# Side-chain changes in a minibinder against a histidine phosphatase family protein

The target is a histidine phosphatase family protein from Fibrobacter sp.

Target sequence: MKTTVYLVRHGDIDLADRIPGRAPGLHLSSHGVKQAQRVSELLSGAGLDAIYSSPLDRAVETAEPLSMVSGLQIIKSEQLIEIDFGEWTGCRFEDLEEDFRWKQFHFYRNGCLIPGGELMVQVQSRMVGEVMRIVKNHSGKSVAVFSHNDPVKSVLAFFAGLSLDLFLRITVSTGSVSVLDFYDDAAVIRCVNITGKSLSIDTR

Starting binder sequence: GSEELYEKWAKPIGEALEENAQIRLEEDLYPIAYAELSALQAEAIEEGYTEKEITKAGNRVLKAIDAKVKEILSR

All structures, and the effects of every mutation, are inferred from computational predictions rather than measured.

## 1. Position 59

In silico, Asn59→Val in binder helix 3 should lower affinity for the target. Asn59 hydrogen-bonds to the backbone of target Phe100, which a valine side chain cannot do. The variant has no reliable placement on the target, so this explanation is an inference.

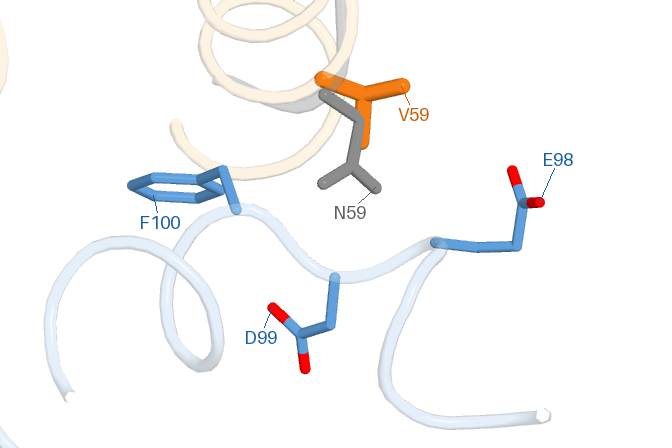
Asn59→Val overlaid on the parent pose near target Glu98, Asp99 and Phe100, with the old side chain gray, the new one orange and target residues blue. Each close-up shows one of several predicted models, with close polar atoms joined by dashes; only those that persist from model to model count as bonds in the text.

## 2. Positions 31, 37 and 41

Due to Pro31→Phe, Leu37→Asp and Gln41→Leu in helix 2, the predicted interaction is undermined. Pro31 rests against target Phe107, while Leu37 and Gln41 cover target Phe100. Aspartate brings charge to a nonpolar contact, and leucine cannot keep Gln41's hydrogen bond to target Gln104. Any of the three could be responsible.

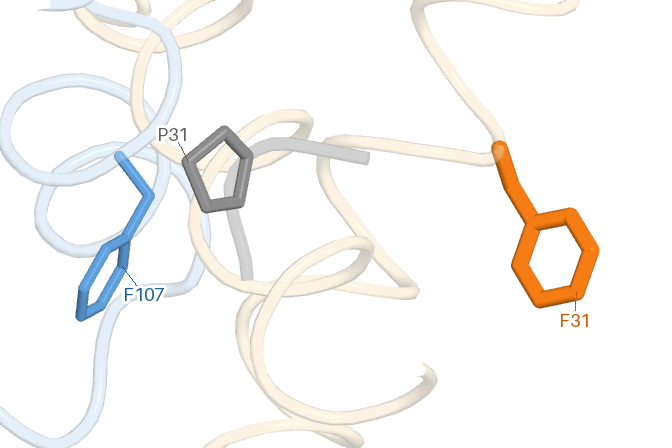
Pro31→Phe overlaid on the parent pose beside target Phe107.

## 3. Position 58

With Gly58→Asp in place, the binder is predicted to underperform the parent sequence. Gly58, in helix 3, only grazes target Phe100. A carboxylate here may crowd the ring or be poorly solvated beside it.

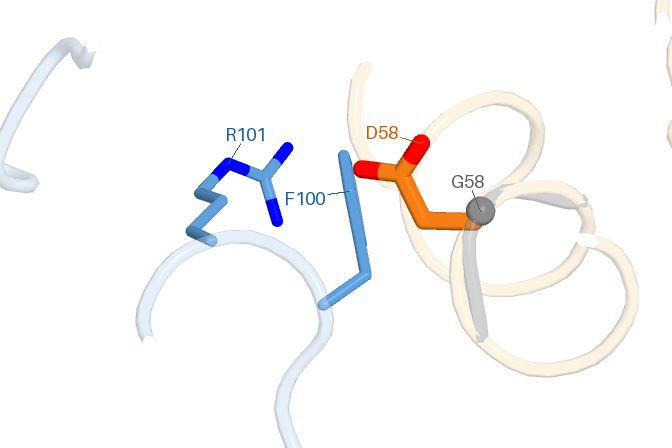
Gly58→Asp overlaid on the parent pose near target Phe100 and Arg101.

## 4. Position 51

In silico, Glu51→Arg should weaken binding. Glu51, in helix 3, makes marginal contact with target Arg101, and the mutation plausibly turns charge attraction into repulsion.

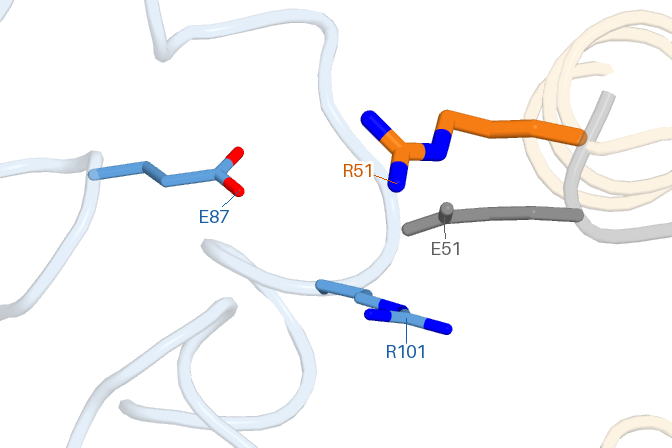
Glu51→Arg with target Glu87 and Arg101.

## 5. Positions 30, 34 and 35

Due to Tyr30→His, Tyr34→Lys and Ala35→Asn, the modelled interaction is weakened. In helix 2, Tyr30 meets target Phe107, Tyr34 lies across target Lys103, Gln104 and Phe107, and Ala35 touches target Tyr108. The replacements probably suit this aromatic patch less well, although their effects cannot be separated.

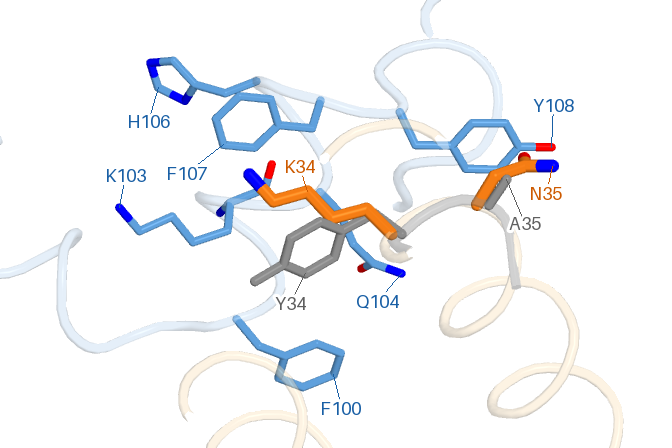
Tyr34→Lys and Ala35→Asn overlaid on the parent pose near target Lys103, Gln104, Phe107 and Tyr108.

## 6. Positions 30, 34 and 37

With Tyr30→Asn, Tyr34→Glu and Leu37→Phe in place, the binder is expected to fall behind the parent sequence. Both rings adjoining target Phe107 are removed, and a bulkier residue faces target Phe100. Lost aromatic packing is a likely cause, but crowding may contribute.

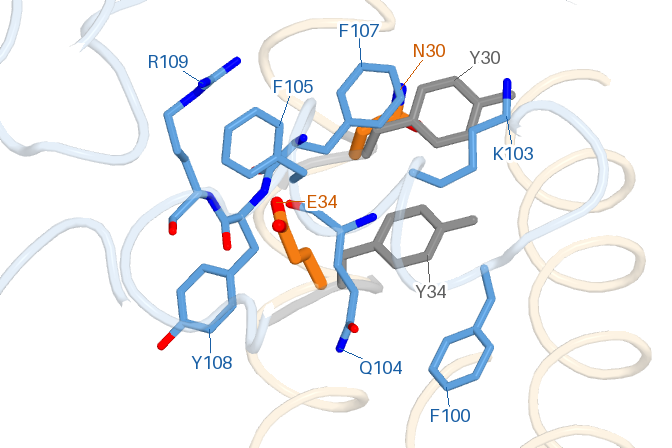
Tyr34→Glu and Tyr30→Asn overlaid on the parent pose near target Lys103, Gln104 and Phe107.

## 7. Position 30

In silico, Tyr30→His alone should leave affinity about the same. Histidine might replace tyrosine as a flat partner for target Phe107, though its modelled placement is too uncertain to confirm this. The result points toward positions 34 and 35 as the cause of the loss in trial 5. Tyr30 is retained.

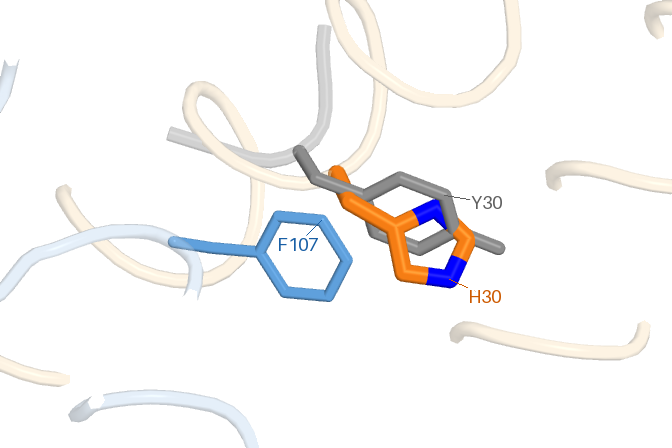
Tyr30→His beside target Phe107.

## 8. Position 34

Due to Tyr34→Phe, the predicted interaction is reinforced. The ring keeps its contacts with target Lys103, Gln104 and Phe107 and now also reaches Tyr108. Target Lys103 gains packing and a hydrogen bond from binder Tyr30, plus a salt bridge from binder Asp66, while binder Ser38 loses its hydrogen bond to target Gln104. Removing the hydroxyl may let the ring settle more snugly. Phe34 enters the parent sequence.

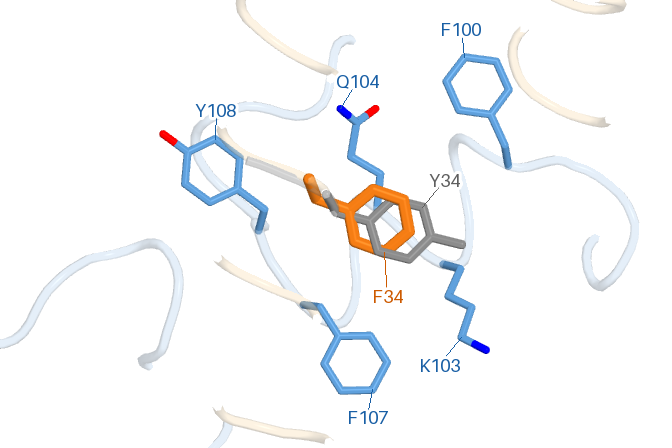
Tyr34→Phe among target Phe100, Lys103, Gln104, Phe107 and Tyr108.

## 9. Position 30

With Tyr30→Glu in place, the binder is predicted to underperform the parent sequence by a wide margin. Tyr30 now hydrogen-bonds to target Lys103 and lies against both it and target Phe107. Glutamate could pair with the lysine but offers no ring. Given the earlier tolerance of histidine, a flat side chain seems more valuable here than complementary charge.

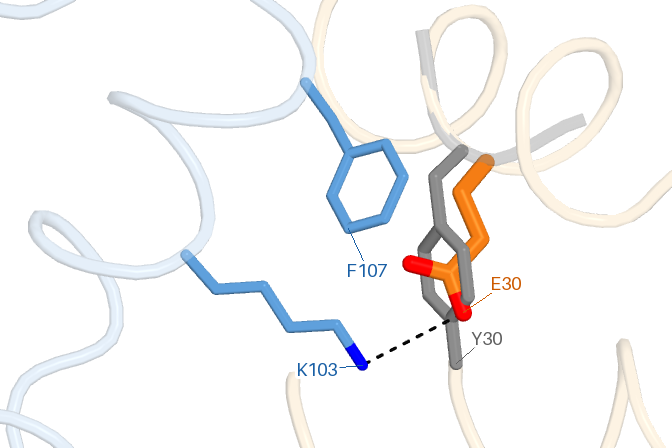
Tyr30→Glu with target Lys103 and Phe107.

## 10. Position 31

In silico, Pro31→Gln should raise affinity substantially. Proline's contact with target Phe107 gives way to a hydrogen bond with the backbone of target Asp165, and binder Ser38 regains its bond to target Gln104. Besides reaching further, glutamine restores a backbone NH, which may steady helix 2. Gln31 is carried forward.

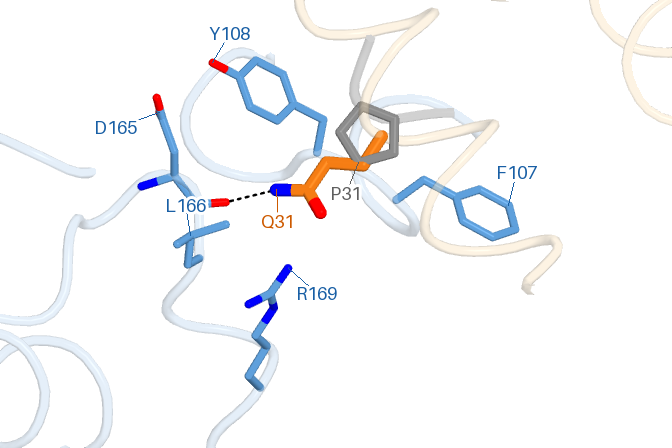
Pro31→Gln with target Phe107, Tyr108, Asp165, Leu166 and Arg169.

## 11. Positions 31, 35 and 55

Due to Gln31→Asp, Ala35→Trp and Thr55→Asp, the computed interaction is severely undermined. Aspartate at 31 may be repelled by target Asp165, and tryptophan may not fit where alanine meets target Tyr108. Thr55, in helix 3, hydrogen-bonds to target Arg101; aspartate could also pair there, so its role is unclear.

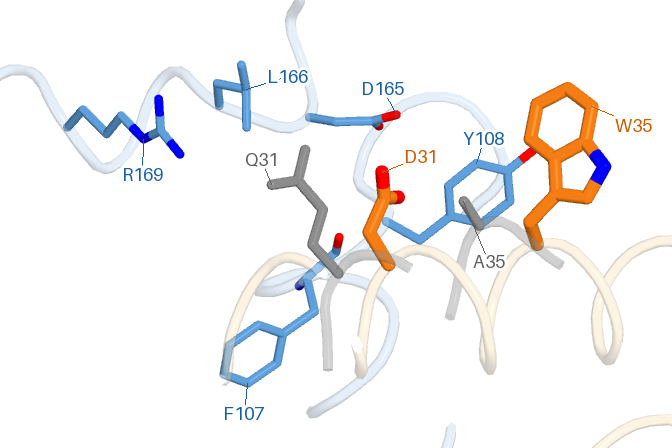
Gln31→Asp and Ala35→Trp near target Tyr108, Asp165 and Leu166.

## 12. Positions 21, 31 and 42

With Ala21→Ser, Gln31→Met and Ala42→Val in place, the binder is predicted to outperform the parent sequence. Met31 exchanges the hydrogen bond to target Asp165 for nonpolar contact with target Tyr108 and Leu166. Val42, in helix 2, brushes target Leu113, while loop position 21 has no persistent contact before or after. Binder Ser38 again loses its bond to target Gln104. Methionine makes the clearest new contacts, but its contribution is not isolated. All three mutations are kept.

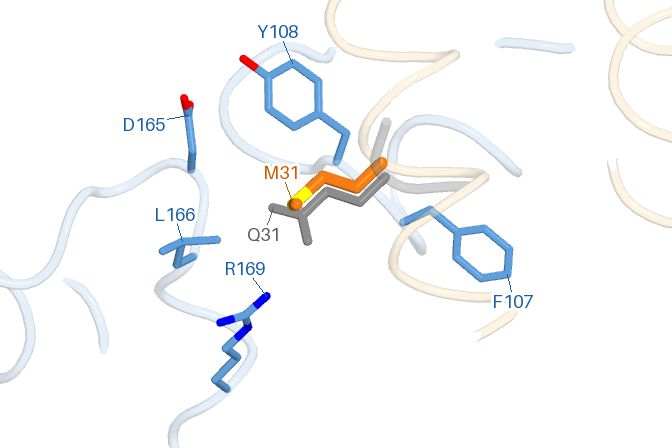
Gln31→Met with target Phe107, Tyr108, Asp165 and Leu166.

## 13. Positions 34, 35 and 38

In silico, Phe34→Tyr, Ala35→Lys and Ser38→Gly should lower affinity sharply. Position 34 regains the hydroxyl disfavored in trial 8, and a long, charged residue replaces alanine beside target Tyr108. Ser38 touches target Tyr108 and Gly111 and hydrogen-bonds to the latter's backbone; glycine lacks that side chain and may loosen helix 2. The loss cannot be assigned to one mutation.

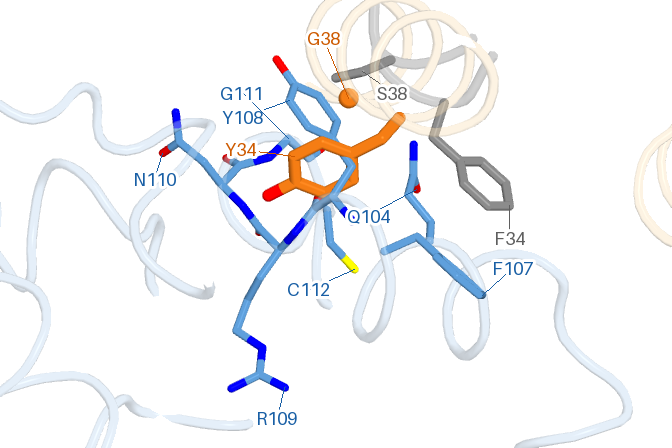
Phe34→Tyr and Ser38→Gly overlaid on the parent pose near target Gln104, Phe107, Tyr108 and Gly111.

## 14. Positions 37, 41 and 59

Due to Leu37→Ile, Gln41→Glu and Asn59→Thr, the predicted interaction is greatly weakened. Isoleucine reshapes the contact with target Phe100, and glutamate puts charge beside that ring while altering the hydrogen-bond partner of target Gln104. Threonine may be too short to copy Asn59's bonds to the backbone of target Glu98 and Phe100. These conservative changes seem, collectively, to disturb a close fit.

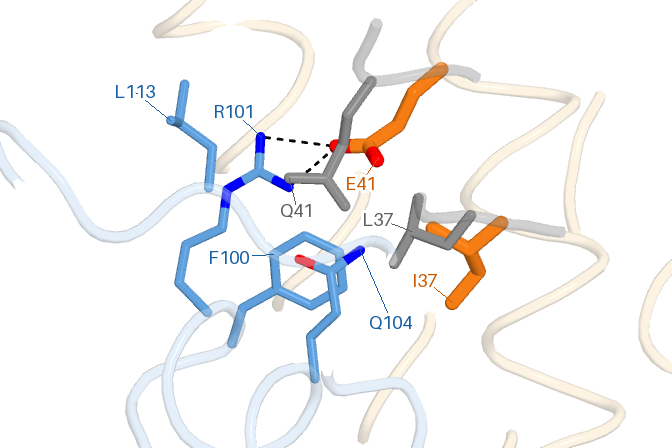
Gln41→Glu and Leu37→Ile near target Phe100, Arg101 and Gln104.

## 15. Position 38

With Ser38→Ala in place, the binder is expected to match the parent sequence. Alanine still touches target Tyr108 but loses the contact and hydrogen bond with target Gly111, while the backbone of binder Phe34 gains a bond to target Gln104. The hydroxyl appears dispensable, though Ser38 is retained.

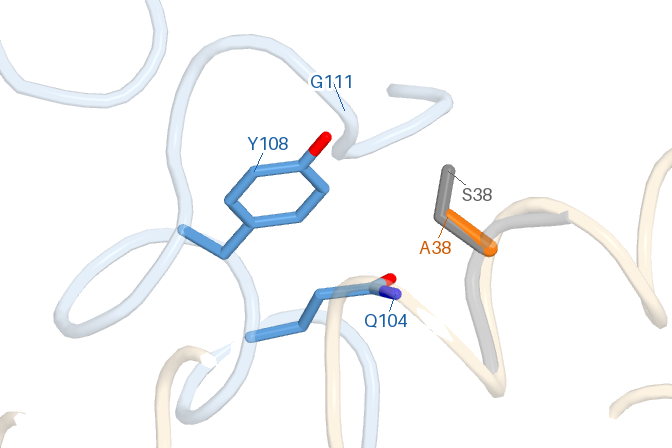
Ser38→Ala with target Gln104, Tyr108 and Gly111.

## 16. Positions 28, 37 and 51

In silico, Asp28→Met, Leu37→Val and Glu51→Tyr should reduce affinity markedly. In the parent sequence, Asp28 in helix 2 forms a salt bridge with target Arg169, and Glu51 forms one with target Arg101. Neither replacement is charged, and valine has less reach toward target Phe100. Each change could contribute.

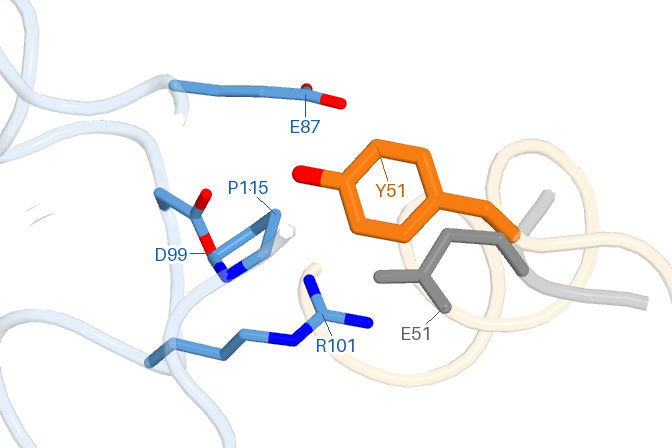
Glu51→Tyr with target Glu87, Asp99, Arg101 and Pro115.

## 17. Positions 51, 55 and 58

Due to Glu51→Tyr, Thr55→Met and Gly58→Trp, the modelled interaction is heavily undermined. Helix 3 gives up the carboxylate and hydroxyl that engage target Arg101, and gains a large ring beside target Phe100. Lost polar pairing and crowding are both plausible, but no dependable pose distinguishes them.

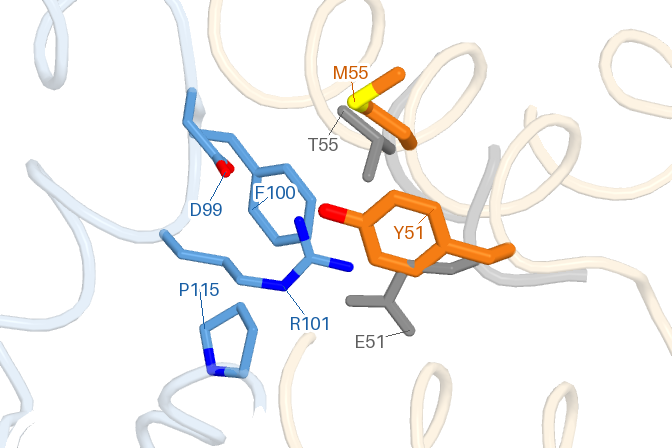
Glu51→Tyr and Thr55→Met overlaid on the parent pose near target Asp99, Phe100, Arg101 and Pro115.

## 18. Position 35

With Ala35→Lys in place, the binder is predicted to outperform the parent sequence. Lysine keeps the contact with target Tyr108 and adds a salt bridge to target Asp165, while the backbone of binder Phe34 hydrogen-bonds to target Gln104. A slender chain with a charged tip apparently suits an aromatic surface bordered by an acid. The loss in trial 13 therefore probably involves the other two mutations. Lys35 is kept.

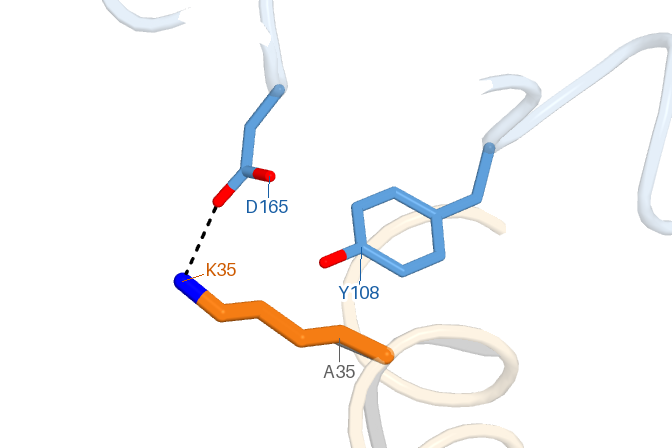
Ala35→Lys with target Tyr108 and Asp165.

## What the predictions favor

The best design combines Ala21→Ser, Pro31→Met, Tyr34→Phe, Ala35→Lys and Ala42→Val. It has a confidently modelled interface and is predicted to bind far better than the starting sequence.

Final binder sequence: GSEELYEKWAKPIGEALEENSQIRLEEDLYMIAFKELSALQVEAIEEGYTEKEITKAGNRVLKAIDAKVKEILSR

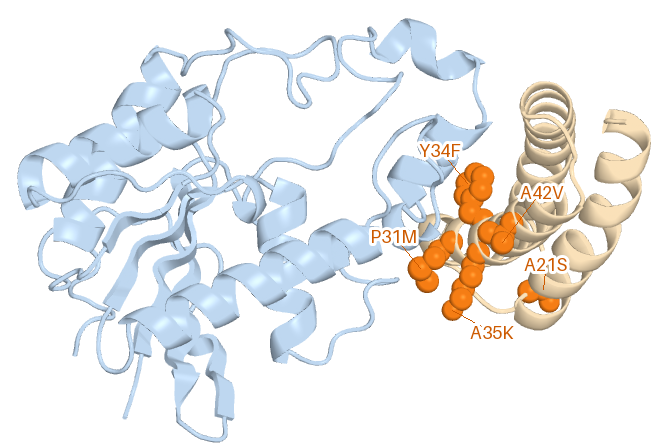
The final complex, with the target pale blue, the binder pale orange and side chains that differ from the start as orange spheres.

The predictions favor a binder whose helix 2 covers target Phe100, Phe107 and Tyr108. They prefer phenylalanine to tyrosine at binder position 34, a ring at 30, and a long, uncharged side chain at 31, where glutamine or methionine reaches toward target Asp165 and Leu166. Lysine suits position 35, and either serine or alanine suits 38. Binder Leu37, Gln41 and Leu62 enclose target Phe100, although none was varied alone.

Around this core, the favored models pair binder Asp28 with target Arg169, Asp66 with target Lys103, Thr55 with target Arg101, and Asn59 with the target backbone at Glu98 and Phe100. Binder Glu51 is less settled, since it ends up near the like-charged target Glu87.

The single mutations to avoid, on these predictions, are glutamate at 30, arginine at 51, aspartate at 58 and valine at 59. Combined mutations also argue, less specifically, against charge at 34, bulky rings at 35 or 58, and disturbing the side chains around target Phe100.